# Designing a nanobody against Irp2

## The starting design

The starting design was a nanobody of 113 residues directed at Irp2 from Enterobacterales, here possibly a single domain of that protein. Every structure and outcome described comes from a computer model, and none from an experiment.

Target sequence: MISGAPSQDSLLPDNRHAADYQQLRERLIQELNLTPQQLHEESNLIQAGLDSIRLMRWLHWFRKNGYRLTLRELYAAPTLAAWNQLMLSRSPENAEKKRRPTNHPGRT

Starting nanobody: DVQLQASGGGSVQAGGSLRLSCVASQNISGFGLVGWYRQVPGSQRERVALILLGRISYAGSVEGRFTISRDNAKNSIYLQMNNLKPEDSAVYYCRALNSGDYWGQGTQVTVSS

The two are predicted to dock like this:
Amino acid sequence: MISGAPSQDSLLPDNRHAADYQQLRERLIQELNLTPQQLHEESNLIQAGLDSIRLMRWLHWFRKNGYRLTLRELYAAPTLAAWNQLMLSRSPENAEKKRRPTNHPGRT
Amino acid sequence: DVQLQASGGGSVQAGGSLRLSCVASQNISGFGLVGWYRQVPGSQRERVALILLGRISYAGSVEGRFTISRDNAKNSIYLQMNNLKPEDSAVYYCRALNSGDYWGQGTQVTVSS
Repeated sequence: MISGAPSQDSLLPDNRHAADYQQLRERLIQELNLTPQQLHEESNLIQAGLDSIRLMRWLHWFRKNGYRLTLRELYAAPTLAAWNQLMLSRSPENAEKKRRPTNHPGRT
Repeated sequence: DVQLQASGGGSVQAGGSLRLSCVASQNISGFGLVGWYRQVPGSQRERVALILLGRISYAGSVEGRFTISRDNAKNSIYLQMNNLKPEDSAVYYCRALNSGDYWGQGTQVTVSS
């Protein structure tokens, strides 16, 4: 997991992403009939029972929330850790930055 | 089924280098995630270096010292480890992930001060 957040208050431009990720995690736990302890961030969601119908619903949910992901990307690395990284790279904030470059390249 | 064979571990003094290799029994170009993890006894496996849908990432503790690469023609994943430190000592596991989830058997890296 990527960590190492700098100061608390000045970096919360992405509270929406953190809330979305928590909702994703909680709903997956319920959908897959798991306890929170059973769903590790590296657990393979397909092997844990995530089927194609539920995956399509999640794709719709991602897109409704502004994350420009594809079904292929969700299938290619079906873990919470991988999906979280994809959410960060495909967030509405990153889409806006591509249209309005306001920051320096040092945000990697 | 995909089988992964990890190799290249060994003992080295601090500051030294090792190159880990992971050879897959079949084509791995379709796996969305390939990478290296490591584990010390009594701890959970931790991420070291990944290629996720073409994007490379590293754990902060190894960034700048380790380099992951892939050779699809040889069905292989590599980890070049430079400037090794005692805290890098662990069993290193490669992983290839898609709808299937495959792990190598592990290769021991031991770095002495």

Numbering runs sequentially along each chain rather than by an antibody scheme. Target residues are labelled as such, and all others belong to the nanobody.

In CDR2, Leu52 and Leu53 lay against target Glu73, Ala82, Gln85 and Leu86. In CDR3, Leu97 covered target Ala77 and Pro78, while Arg95 joined framework Tyr37 in holding target Glu42. CDR1 contributed a backbone hydrogen bond from Gly32 to target Ala76.

Each design was made from, and compared with, the best one so far, called the template.

## S57G and D101N

Ser57 in CDR2 grazed target Gln85, and Asp101 in CDR3 brushed target Glu42, Asn44 and Gln47. Replacing them was predicted to be harmful, and the template stayed. The variant had no reliable placement, a result that such faint contacts do not explain.

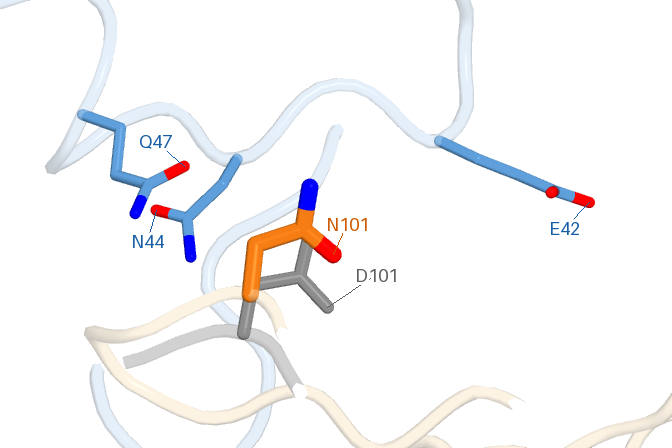
D101N near target Glu42, Asn44 and Gln47, with the old side chain gray, the new one orange and target residues blue. The close-ups each come from a single predicted structure, whose polar contacts are dashed; the discussion ignores those that don't recur across predictions.

## G32A, S57R and G100L

Gly32 bonded to the backbone of target Ala76, while Ser57 and Gly100 only skimmed the target. These changes were predicted to stabilize the complex and formed the new template.

The nanobody shifted. Ala32 rested on target Ala77, and Arg57 made salt bridges with target Glu41 and Glu42, although Arg95 lost its own. Leu100 remained peripheral. A long, positive side chain plausibly suited the acidic loop.

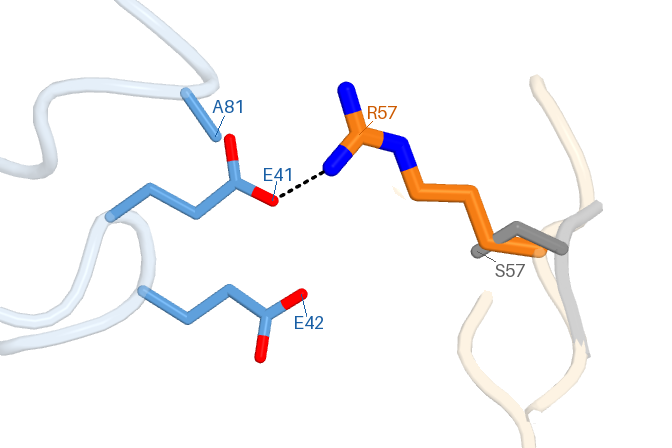
S57R near target Glu41, Glu42 and Ala81, with the old binder laid onto the new pose.

## R95H, L100M and D101R

Within CDR3, Arg95 hydrogen-bonded to the backbone of target Glu42, while Leu100 and Asp101 lightly touched target Asn44. The combination was predicted to be very harmful and was dropped. No convincing pose emerged, perhaps because histidine lacks arginine's reach.

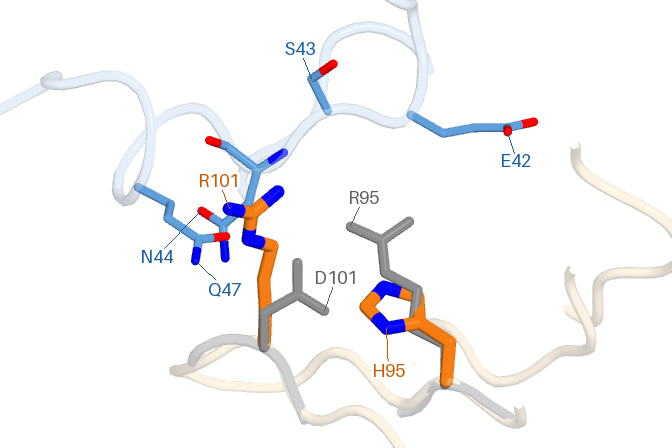
D101R and R95H near target Glu42, Asn44 and Gln47, overlaid on the earlier pose.

## R55S and L97I

Arg55 in CDR2 leaned on target Gln85, and Leu97 on target Pro78. This pair was predicted to destabilize the complex severely, so the template stood. The model could not place the variant with confidence. Serine offers little packing surface and isoleucine branches nearer the backbone, so either could have spoiled the fit.

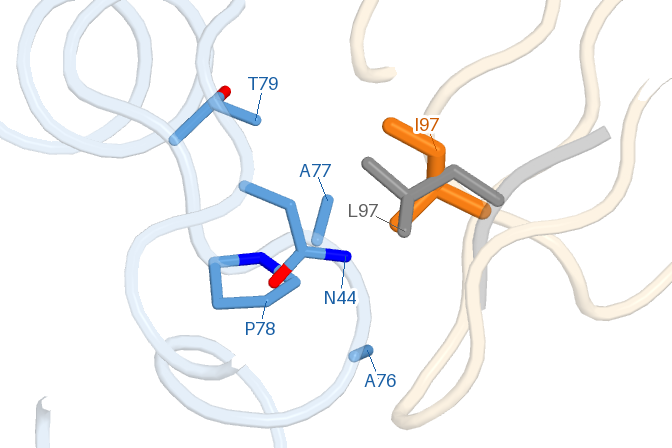
L97I beside target Asn44, Ala77 and Pro78.

## R55T and S99F

Arg55 still leaned on target Gln85. Ser99 in CDR3 touched target Tyr75 and made hydrogen bonds with it and with target Asn44 and Ala76. Predicted to be helpful, both changes entered the template.

Thr55 hydrogen-bonded to target Gln85. Phe99 kept the backbone bond to target Ala76 and spread across target Arg72, Tyr75 and Ala76, probably burying more nonpolar surface. The gain came despite Arg57 losing its salt bridge with target Glu41.

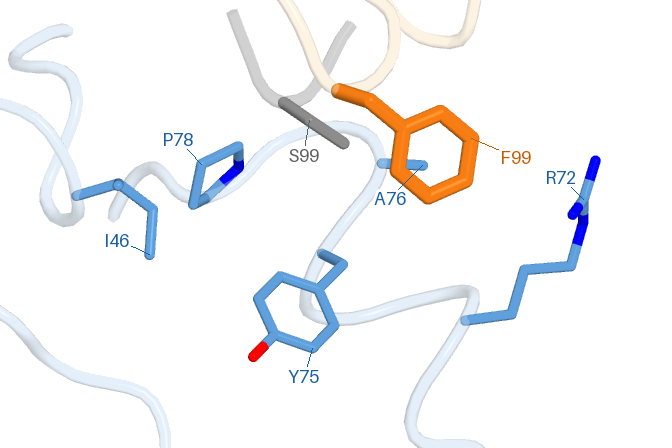
S99F among target Ile46, Arg72, Tyr75 and Ala76.

## L52I and L100R

Leu52 covered target Ala81, Ala82 and Gln85, with a backbone hydrogen bond to the last. Leu100 had no lasting contact. The design was predicted to be strongly harmful and was set aside. It lacked a dependable pose, leaving open whether the altered branching or the added charge mattered.

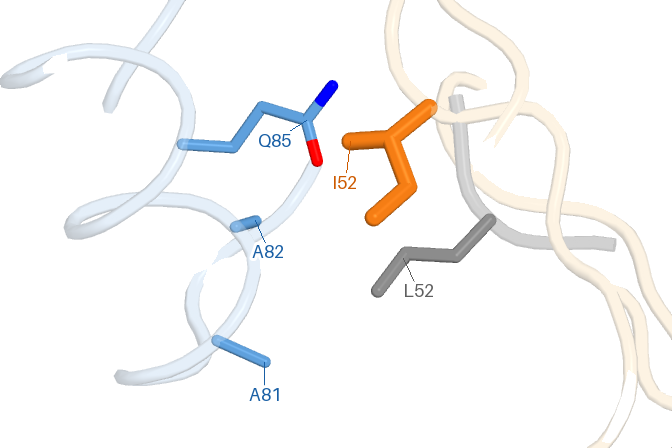
L52I beside target Ala81, Ala82 and Gln85.

## R95Y and L97V

Arg95 bonded to the backbone of target Glu42, and Leu97 lay over target Ala77 and Pro78. Changing both was predicted to destabilize the complex greatly, and neither change was kept. Placement became uncertain. Tyrosine may have been a poor substitute for arginine, or valine too short for the patch.

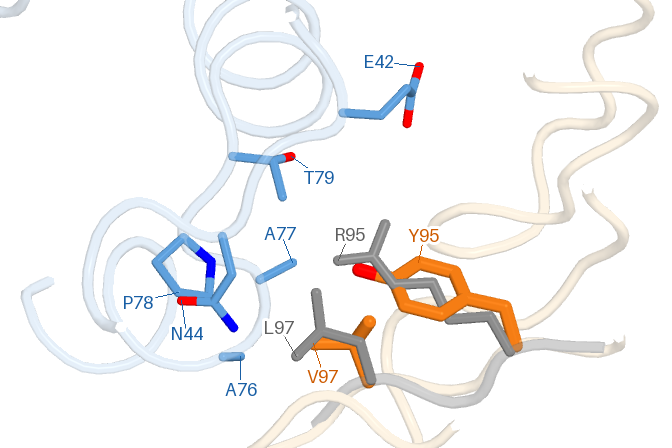
L97V and R95Y near target Glu42, Ala77 and Pro78, overlaid on the earlier pose.

## L33S and R57S

Leu33 in CDR1 just reached target Glu42, and Arg57 now only grazed target Ala81 and Gln85. The two serines were predicted to be highly harmful and were discarded. No credible pose remained. The slight contacts do not account for this, though losing positive charge near the acidic loop may have contributed.

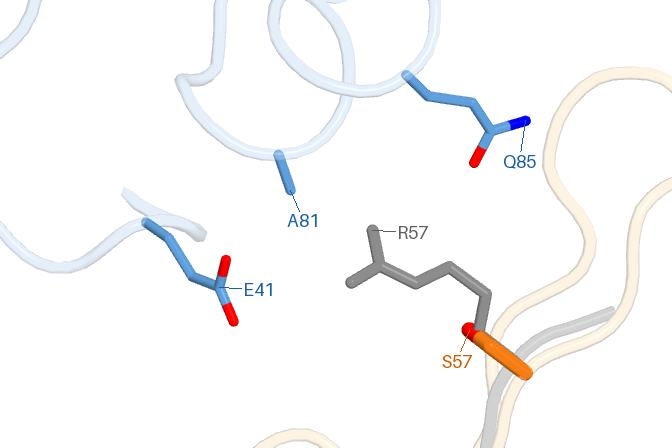
R57S near target Glu41, Ala81 and Gln85, overlaid on the earlier pose.

## L50M, L52I and L100R

Leu50 in CDR2 brushed target Glu42, Leu52 sat on target Ala81, Ala82 and Gln85, and Leu100 made no steady contact. This set was predicted to destabilize the complex sharply, leaving the template unchanged. As with L52I and L100R alone, no reliable pose appeared, so methionine did not rescue that pair.

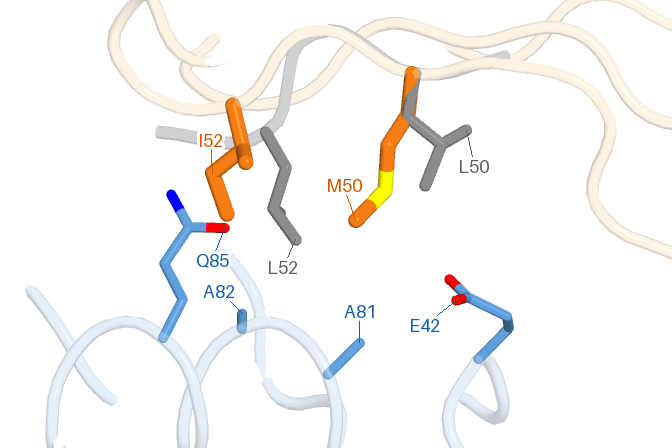
L52I and L50M near target Glu42, Ala81, Ala82 and Gln85, overlaid on the earlier pose.

## L50M and N98Y

Leu50 was barely in reach of target Glu42, as was CDR3's Asn98 of target Ala76. Together the changes were predicted to stabilize the complex, and they were carried forward.

Met50 settled against target Glu42 and Tyr98 against target Ala76, while Phe99 traded packing on target Arg72 and Ala76 for target Ile46. The longer side chains probably filled gaps at the interface.

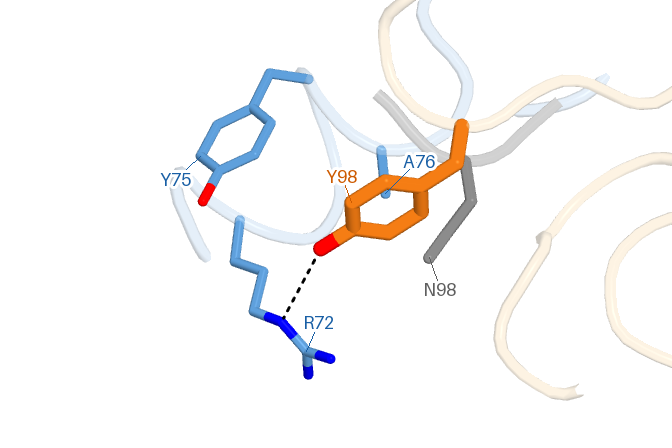
N98Y beside target Arg72, Tyr75 and Ala76.

## G30P, F31G and L52I

Gly30 and Phe31 in CDR1 had no persistent target contact, while Leu52 still covered target Ala81, Ala82 and Gln85. The trio was predicted to be helpful and became the template.

Ile52 kept only the two target alanines, Gly31 grazed target Ala77, and Pro30 made no steady contact. Elsewhere, Leu33 packed against target Glu42 and Thr79, and framework Arg47 gained a salt bridge with target Glu41. A reshaped CDR1 may have improved the seating. Isoleucine was tolerable here, which casts suspicion on L100R in the earlier pairings without proving it responsible.

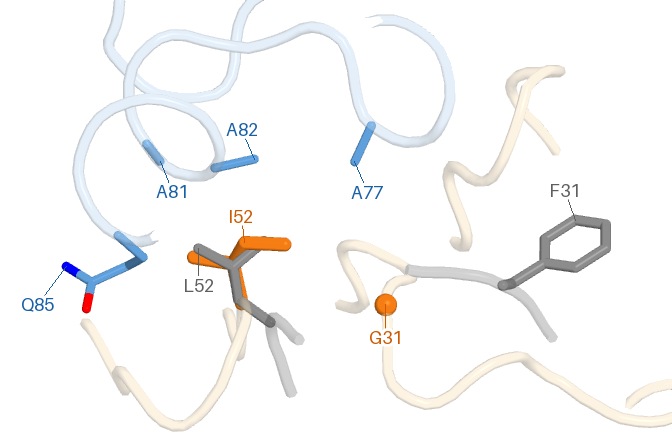
L52I and F31G near target Ala77, Ala81, Ala82 and Gln85.

## L97V and Y98T

Leu97 rested on target Asn44 and Pro78, and Tyr98 on target Ala76. Shrinking both was predicted to be very harmful, so the template was retained. Val97 lost target Pro78, and Thr98 only skimmed the surface, suggesting that CDR3 no longer filled its site.

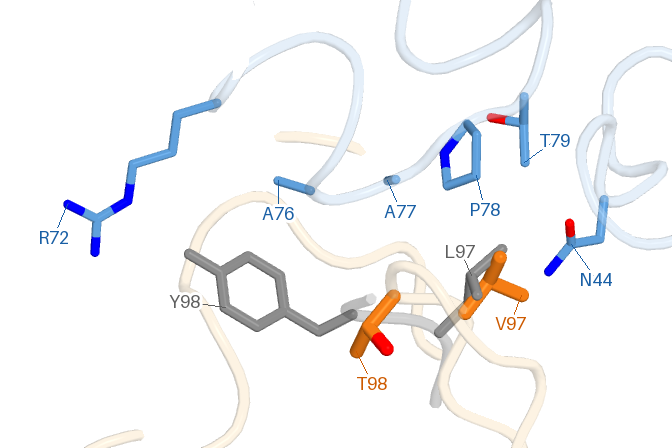
L97V and Y98T near target Asn44, Ala76 and Pro78.

## R57Y, R95K and F99I

Arg57 now paired with target Glu41, Arg95 bonded to the backbone of target Glu42, and Phe99 covered target Arg72, Tyr75 and Ala76. The replacements were predicted to destabilize the complex substantially and were not adopted.

In a shifted pose, Tyr57 lost the salt bridge and Ile99 packed only on target Tyr75. Lys95 formed a salt bridge with target Glu42, but this apparently could not offset the losses.

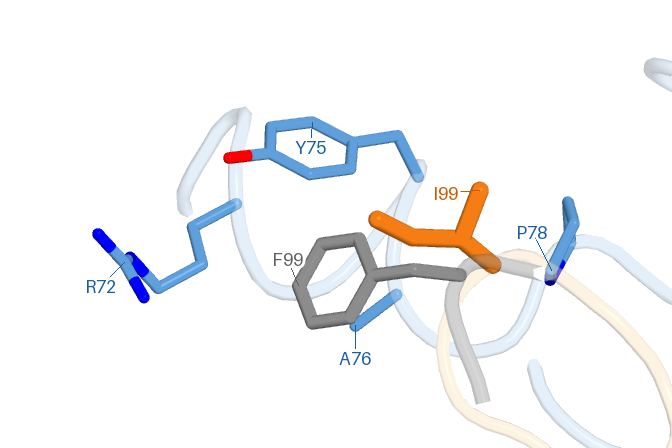
F99I beside target Arg72, Tyr75 and Ala76.

## F99D and D101Q

Phe99 lay across target Arg72, Tyr75 and Ala76, and Asp101 hydrogen-bonded to target Asn44. These changes were predicted to be severely harmful and were dropped. The model found no settled pose, possibly because a small, charged aspartate could not replace the ring's packing.

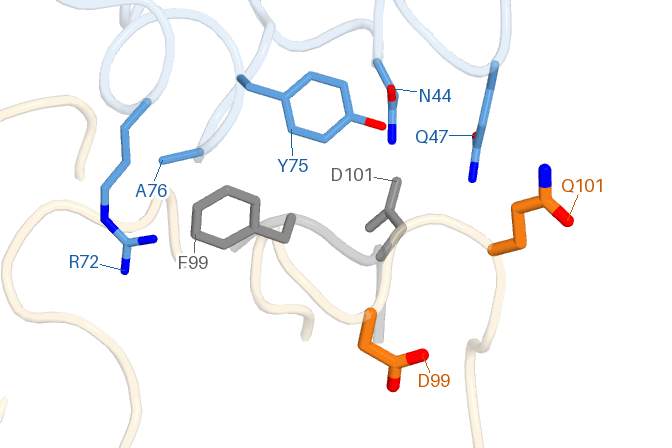
F99D and D101Q near target Asn44, Arg72 and Tyr75, overlaid on the earlier pose.

## L53T and L97F

Leu53 pressed against target Gln85 and Leu86, and Leu97 against target Asn44 and Pro78. The template stayed, as this design was predicted to destabilize the complex markedly. Thr53 lost steady contact, while Phe97 reached target Thr79 and Leu33 lost it. Lost hydrophobic packing and crowding by the ring are both plausible causes.

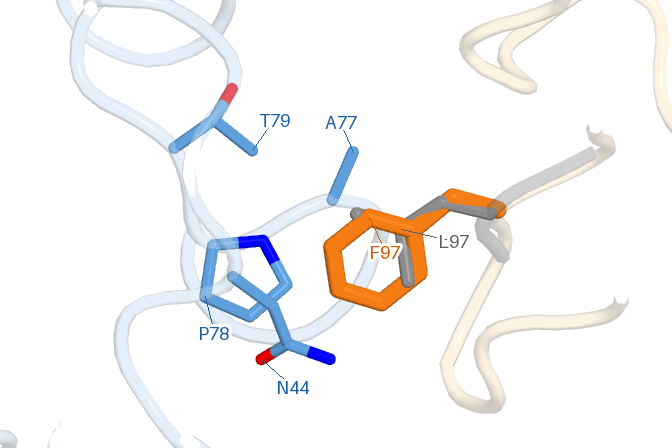
L97F beside target Asn44, Pro78 and Thr79.

## L53I, R57G and Y98H

Leu53 contacted target Gln85 and Leu86, Arg57 paired with target Glu41, and Tyr98 rested on target Ala76. This combination was predicted to be strongly harmful and was not kept.

The nanobody moved, with Ile53 on target Glu73 and Leu86 and His98 still on target Ala76. Glycine removed the salt bridge at position 57, which may have loosened the hold on the acidic loop.

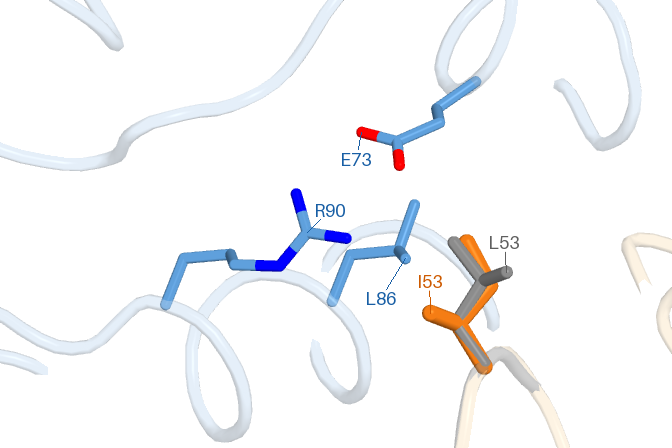
L53I near target Glu73, Leu86 and Arg90, with the old binder laid onto the new pose.

## T55I and R95V

Thr55 touched and hydrogen-bonded to target Gln85, and Arg95 bonded to the backbone of target Glu42. The substitutions were predicted to destabilize the complex greatly and were discarded. No trustworthy pose resulted, perhaps because neither new side chain can form hydrogen bonds.

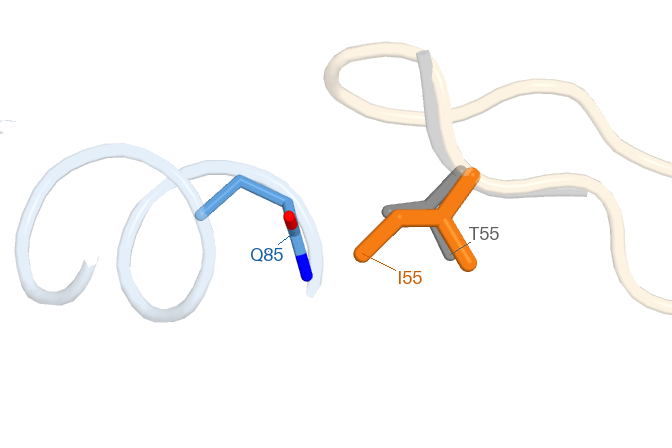
T55I beside target Gln85, overlaid on the earlier pose.

## The final design

The best design was the template completed by G30P, F31G and L52I. It also carried G32A, L50M, R55T, S57R, N98Y, S99F and G100L. It was predicted to form a far more stable complex than the starting nanobody, with a confidently modelled interface.

Final nanobody: DVQLQASGGGSVQAGGSLRLSCVASQNISPGALVGWYRQVPGSQRERVAMIILGTIRYAGSVEGRFTISRDNAKNSIYLQMNNLKPEDSAVYYCRALYFLDYWGQGTQVTVSS

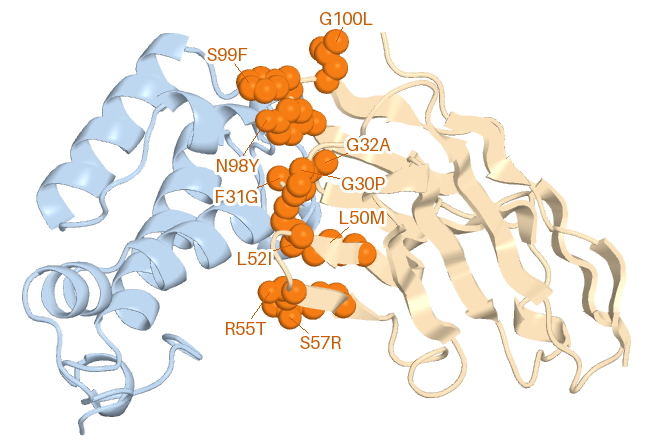
The final complex, with the target pale blue, the binder pale orange and side chains that differ from the start as orange spheres.

## What this target wants from a binder

At the acidic loop containing target Glu41 and Glu42, the predictions favor long, positive side chains: Arg47 and Arg57 for salt bridges, and Arg95 for a hydrogen bond to the backbone. Leu33, Tyr37 and Met50 pack around them.

Across target Arg72 to Pro78, they favor leucine at position 97 and aromatic rings at 98 and 99, with Asp101 bonding to nearby target Asn44. Along the helix from target Ala81 to Leu86, they favor hydrophobic Ile52 and Leu53, plus a small hydrogen-bonding Thr55 facing target Gln85.

The predictions argue against replacing Arg57, Arg95, Leu53, Leu97 or Asp101, shrinking the CDR3 rings, or placing arginine at position 100. Because changes always came in groups, these preferences are inferences from combinations rather than isolated effects.